# Editing a nanobody against a Bacillus thioredoxin domain-containing protein

The target is a thioredoxin domain-containing protein from the Bacillus cereus group: MKVMKFYQTPCTPCNMLVDTMSRLGVTADEEYNVKEEKGMEMAGEFGVVKTPVLILLDDTGAEVQRYQGVGQSKVTEIFTKRGLL

The starting nanobody, numbered sequentially rather than by an antibody scheme: QVQLVESGGGLVQPGGSLRLSCVDSRSITGERLRNWYRQAPGKERELVAALFSDDIAGYADSVKGRFTISRDNAKNTVYLQMRDLKPEDTAVYYCNLILPGQRRGGPWGQGTQVTVSS

Every structure and binding outcome here is a computed prediction, and none has been measured.

1. The first mutant changes binder leucine 33 to glutamate and isoleucine 98 to phenylalanine, and ranks far worse than the starting sequence. Leu33 rests against target Val49 and Ile98 against target Gly44, but the mutant has no reliably predicted pose. Either a charge beside valine or a bulky ring could be responsible, and both edits are discarded.

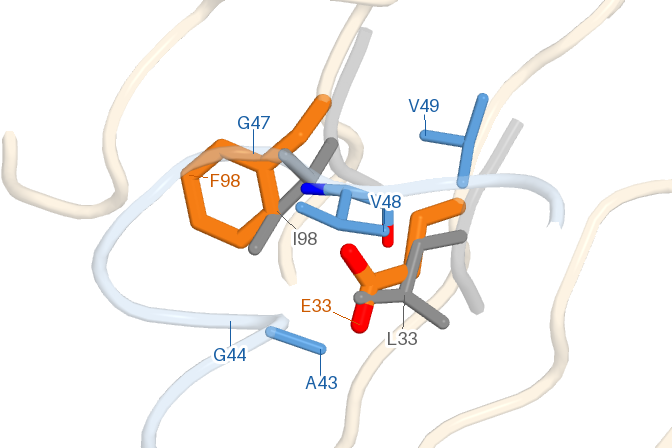
Leu33 to glutamate and Ile98 to phenylalanine near target Gly44 and Val49, with old side chains gray, new ones orange and target residues blue. Each close-up shows one of several predicted models, with close polar atoms joined by dashes; the text counts only contacts that most of the models share.

2. With binder tyrosine 59 to arginine, the ranking is essentially unchanged. Both side chains only graze target Lys35, Glu37 and Met40, so the new positive charge apparently finds no useful partner. Tyr59 stays.

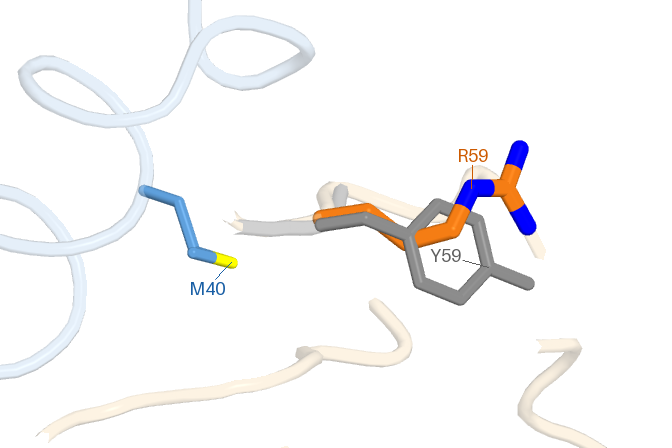
Tyr59 to arginine, with target Met40.

3. Changing binder phenylalanine 52 to valine gives a mutant that ranks far worse. The ring in CDR2 lies against target Val34, Ala43 and Val49, and without it no dependable pose emerges. Valine is also nonpolar, but probably too small to cover this patch. Phe52 is kept.

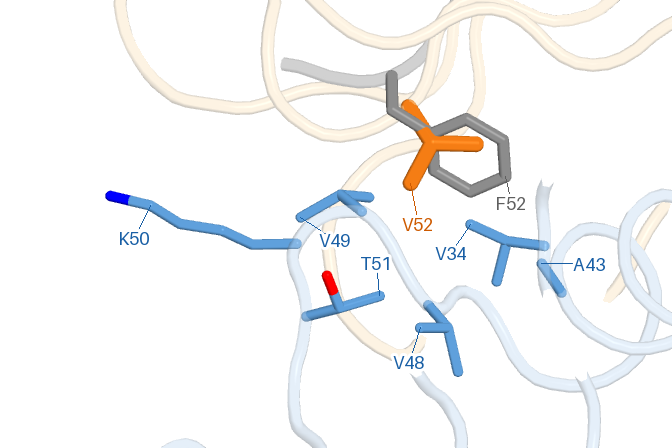
Phe52 to valine, with target Val34, Ala43 and Val49.

4. Binder aspartate 54 to glutamate, together with isoleucine 56 to threonine, ranks better. The longer Glu54 keeps the hydrogen bond to target Gln8, adds bonding to target Thr51 and leans on target Lys50. Thr56 preserves isoleucine's contact with target Gln8 and Lys35, while its hydroxyl allows a hydrogen bond to Gln8. Either edit could explain the gain, and this mutant becomes the parent sequence.

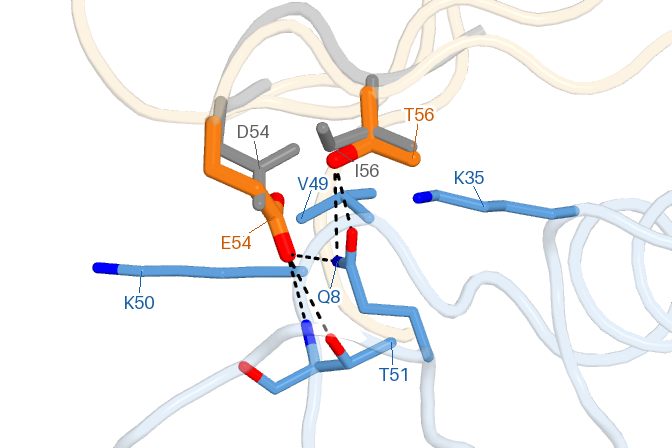
Asp54 to glutamate and Ile56 to threonine, with target Gln8, Lys35, Lys50 and Thr51.

5. Next come binder arginine 32 to tyrosine and glutamate 54 back to aspartate, which rank level with the parent sequence. Position 32 merely brushes target Val49 in either form. Asp54 holds target Gln8 but gives up Lys50 and Thr51, and binder Glu31 loses a hydrogen bond to target Gln68. Glutamate's extra reach seems dispensable, unless the tyrosine compensates. Neither edit is adopted.

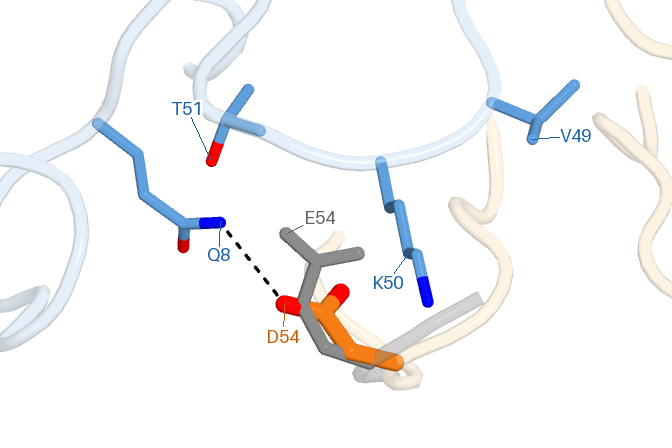
Glu54 to aspartate, with target Gln8, Lys50 and Thr51.

6. The mutant carrying binder arginine 104 to glycine ranks better. Arg104 has no lasting contact with the target, whereas Gly104 forms backbone-to-backbone hydrogen bonds with target Gly44 and Glu45. Glycine's flexibility probably lets CDR3 settle against the end of this helix. The gain comes despite binder Glu31 losing target Gln68 and binder Leu47 losing target Glu41. Gly104 joins the parent sequence.

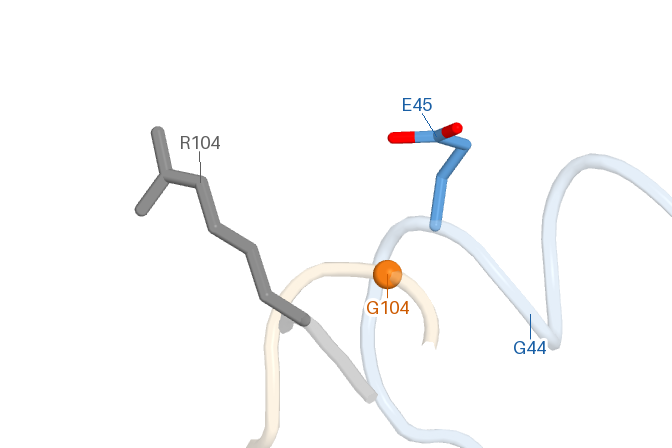
Arg104 to glycine, with target Gly44 and Glu45.

7. Binder leucine 99 to phenylalanine ranks about the same as the parent sequence. Both residues sit at the fringe of target Gly47 and Val49, so the larger ring seems to add little useful surface. Leu99 remains.

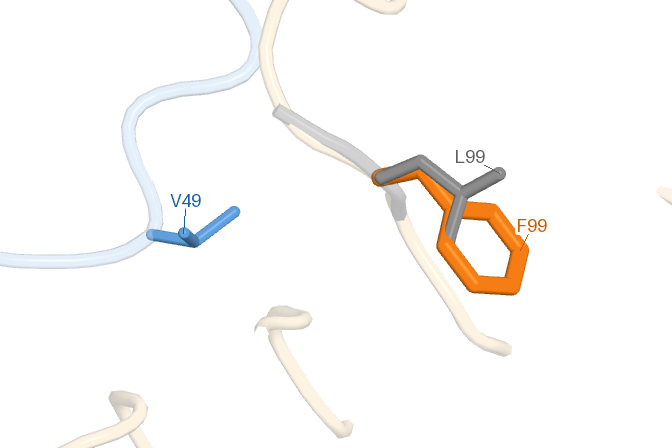
Leu99 to phenylalanine, with target Val49.

8. When the edit is binder proline 100 to leucine, the mutant ranks worse. Both residues press against target Val49, so the contacts do not explain the drop. Proline restricts its own backbone and may help hold CDR3 in shape. It is retained.

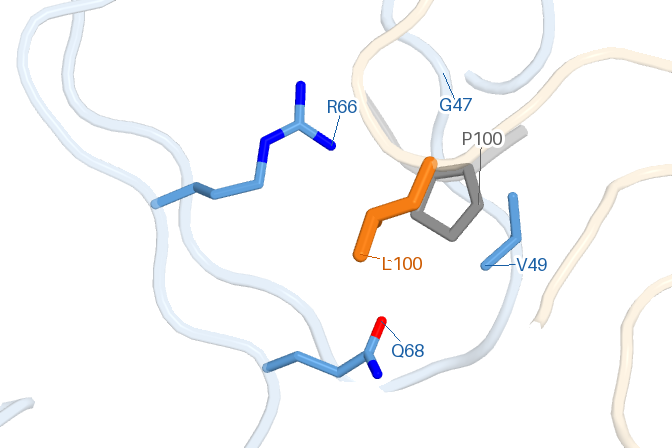
Pro100 to leucine, with target Gly47, Val49, Arg66 and Gln68.

9. Binder tyrosine 59 to phenylalanine leaves the ranking about where it was. The ring still only skims target Lys35, Glu37 and Met40. Elsewhere, binder Leu47 regains target Glu41, while binder Asp61 comes near the similarly charged target Glu36. As with arginine, this peripheral position seems tolerant, and the parent sequence stands.

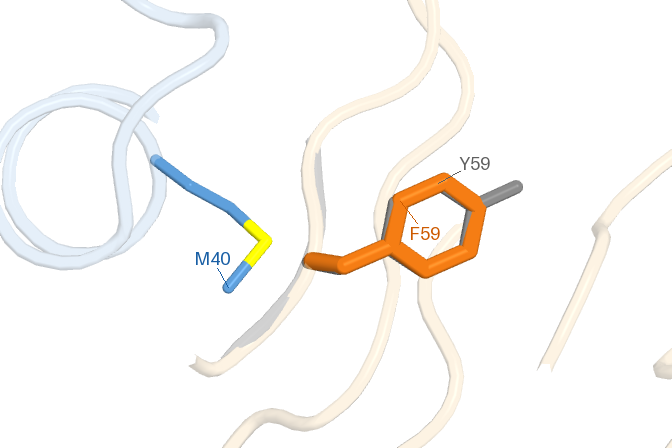
Tyr59 to phenylalanine, with target Met40.

10. Pairing binder leucine 33 to arginine with alanine 57 to histidine produces a mutant that ranks worse. Arg33 still meets target Val49 and adds a hydrogen bond to the backbone of target Met40, while position 57 stays marginal to target Lys35. Although binder Glu31 and Leu47 recover contacts, binder Ser53 loses a bond to the Val49 backbone, and Gly104 loses its bonds to target Gly44 and Glu45. These losses may outweigh the gains, and neither edit is kept.

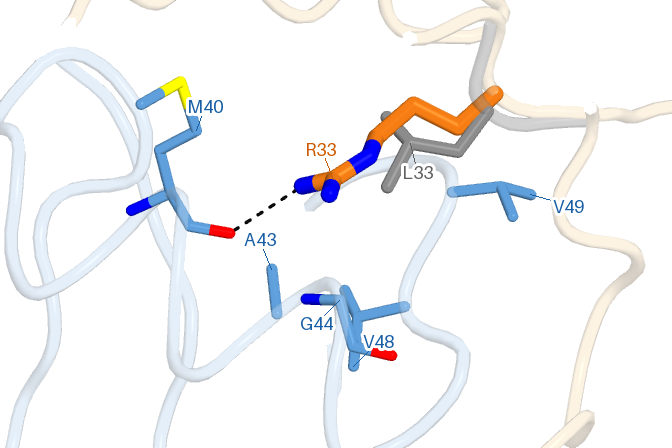
Leu33 to arginine, with target Met40, Gly44 and Val49.

11. Binder phenylalanine 52 to lysine and serine 53 to leucine together rank far worse. In the parent sequence, Phe52 covers target Val34, Ala43 and Val49, and Ser53 hydrogen-bonds to the Val49 backbone. The mutant cannot be placed with confidence. Losing the ring could suffice, as it does with valine, but leucine also removes serine's hydroxyl. Both edits are dropped.

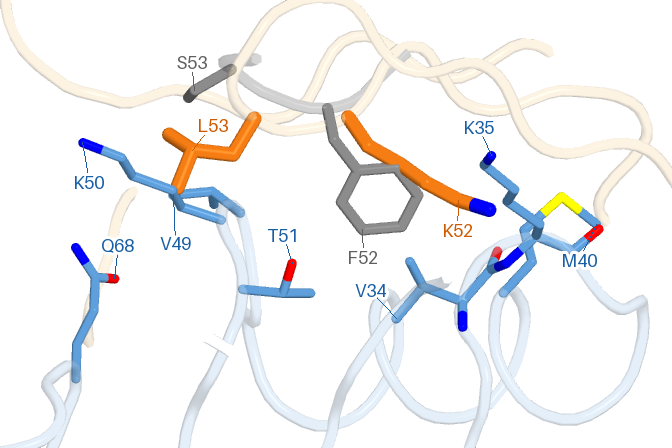
Phe52 to lysine and Ser53 to leucine, laid onto the parent's pose, with target Val34, Met40 and Val49.

12. With binder glutamate 31 to tryptophan and leucine 33 to isoleucine, the design ranks far worse. Glu31's salt bridge to target Lys50 and Leu33's contact with target Val49 both disappear, and neither replacement engages steadily. Binder Phe52 gains target Met40, but binder Ser53 and Glu54 lose hydrogen bonds, suggesting a shifted pose. The missing charge or isoleucine's different branching could be the cause. The parent sequence carries on.

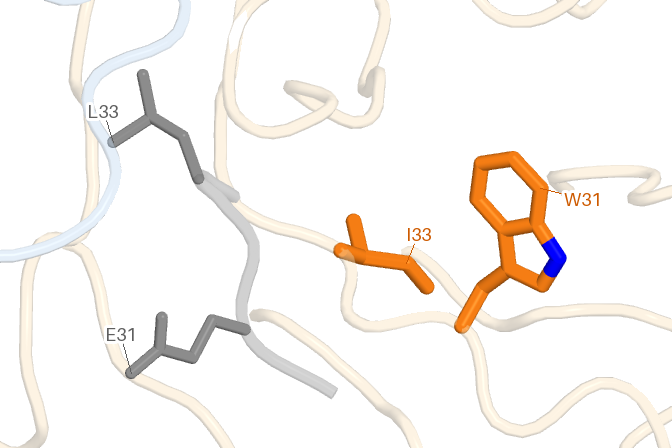
Glu31 to tryptophan and Leu33 to isoleucine, with the old binder laid onto the new pose.

13. The combination of binder arginine 32 to lysine and arginine 103 to valine ranks worse. Position 32 remains at the edge of target Val49. Arg103 lies along target Phe46, whereas the short Val103 only grazes target Glu45. Binder Gly104's backbone bonds and a Ser53 bond to target Val49 also vanish. Position 103 is the likelier cause, though it is not tested alone. Both arginines stay.

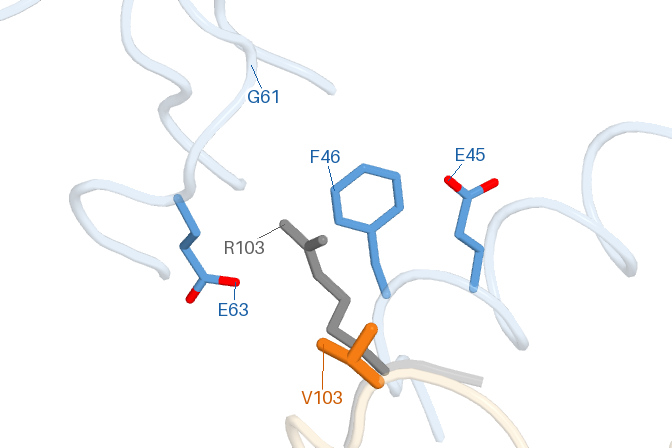
Arg103 to valine, with target Glu45 and Phe46.

14. This mutant takes binder glutamate 54 to aspartate and glycine 58 to alanine, and it ranks better. Asp54 again keeps only target Gln8, and binder Ile98 loses target Gly44. Where Gly58 hardly reaches the target, alanine's methyl group sits against target Lys35 and Met40. Filling that small gap is a plausible source of the gain, although the edit is not isolated. Both edits enter the parent sequence.

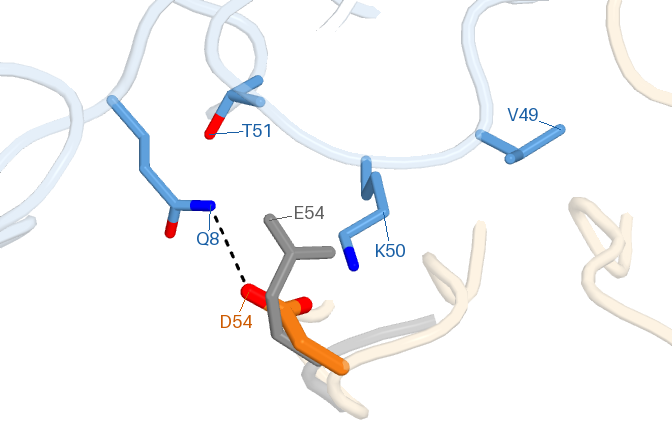
Glu54 to aspartate, with target Gln8, Lys50 and Thr51.

15. Binder arginine 103 to tryptophan plus glycine 104 to threonine ranks far worse. Arg103 in the parent sequence contacts target Phe46 and hydrogen-bonds to the backbone of target Glu45, but Trp103 only skirts target Gly44 and Glu45. Thr104 loses glycine's backbone bonds, and binder Glu31 no longer rests on target Lys50. A bulky ring beside a less flexible residue may keep CDR3 from settling. Neither edit is carried forward.

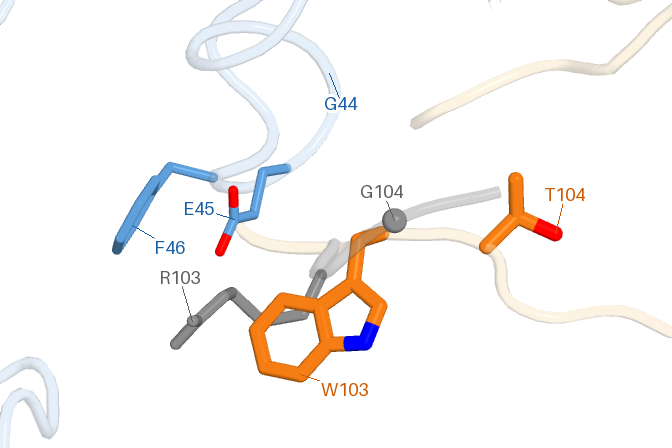
Arg103 to tryptophan and Gly104 to threonine, with target Gly44, Glu45 and Phe46.

16. Changing binder aspartate 54 to tyrosine and threonine 56 to leucine yields a mutant that ranks far worse. Tyr54 just brushes target Lys50, while Leu56 still contacts target Gln8 and Lys35. Neither hydrogen-bonds to Gln8 as its predecessor does, and new contacts from binder Ser53 and Ile98 apparently cannot compensate. The parent sequence is unchanged.

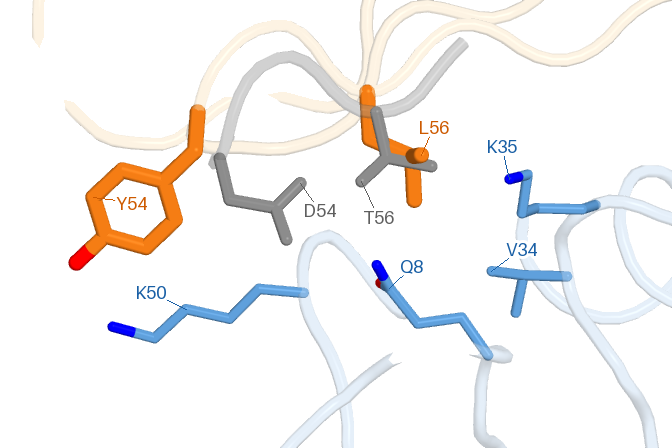
Asp54 to tyrosine and Thr56 to leucine, with target Gln8, Lys35 and Lys50.

The best design overall is mutant 14: QVQLVESGGGLVQPGGSLRLSCVDSRSITGERLRNWYRQAPGKERELVAALFSDDTAAYADSVKGRFTISRDNAKNTVYLQMRDLKPEDTAVYYCNLILPGQRGGGPWGQGTQVTVSS

It differs from the start by isoleucine 56 to threonine, glycine 58 to alanine and arginine 104 to glycine. It ranks far better than the starting sequence, with a confidently predicted interface.

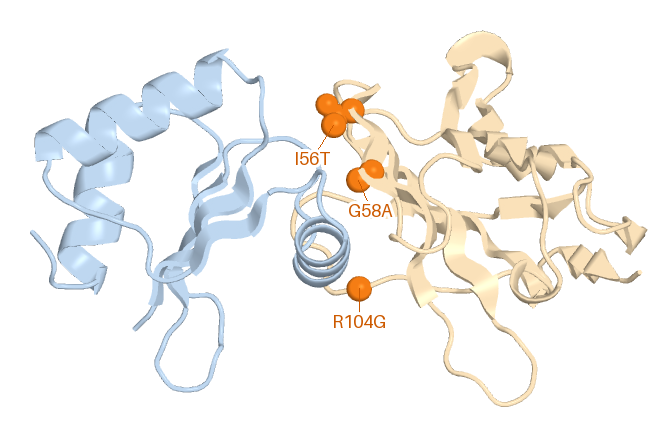
The final complex, with the target pale blue, the binder pale orange and side chains that differ from the start as orange spheres.

The predictions favor a large nonpolar ring at binder position 52 over target Val34, Ala43 and Val49, with binder Leu33 and Pro100 also meeting Val49. Around this core, they favor an acid at 31 for target Lys50, serine at 53 for the Val49 backbone, and an acid at 54 with threonine at 56 for target Gln8. Alanine at 58 appears to suit target Lys35 and Met40. In CDR3, the backbone of Gly101 and Gln102 bonds to target Gly47, arginine at 103 reaches target Phe46, and glycine at 104 bonds to target Gly44 and Glu45.

Binder positions 59 and 99 tolerate the edits tried but gain nothing. The predictions argue most directly against shrinking Phe52 or replacing Pro100 with leucine. Paired edits also caution against charge at 33, losing the hydrogen bonds to target Gln8, and disturbing Arg103 and Gly104.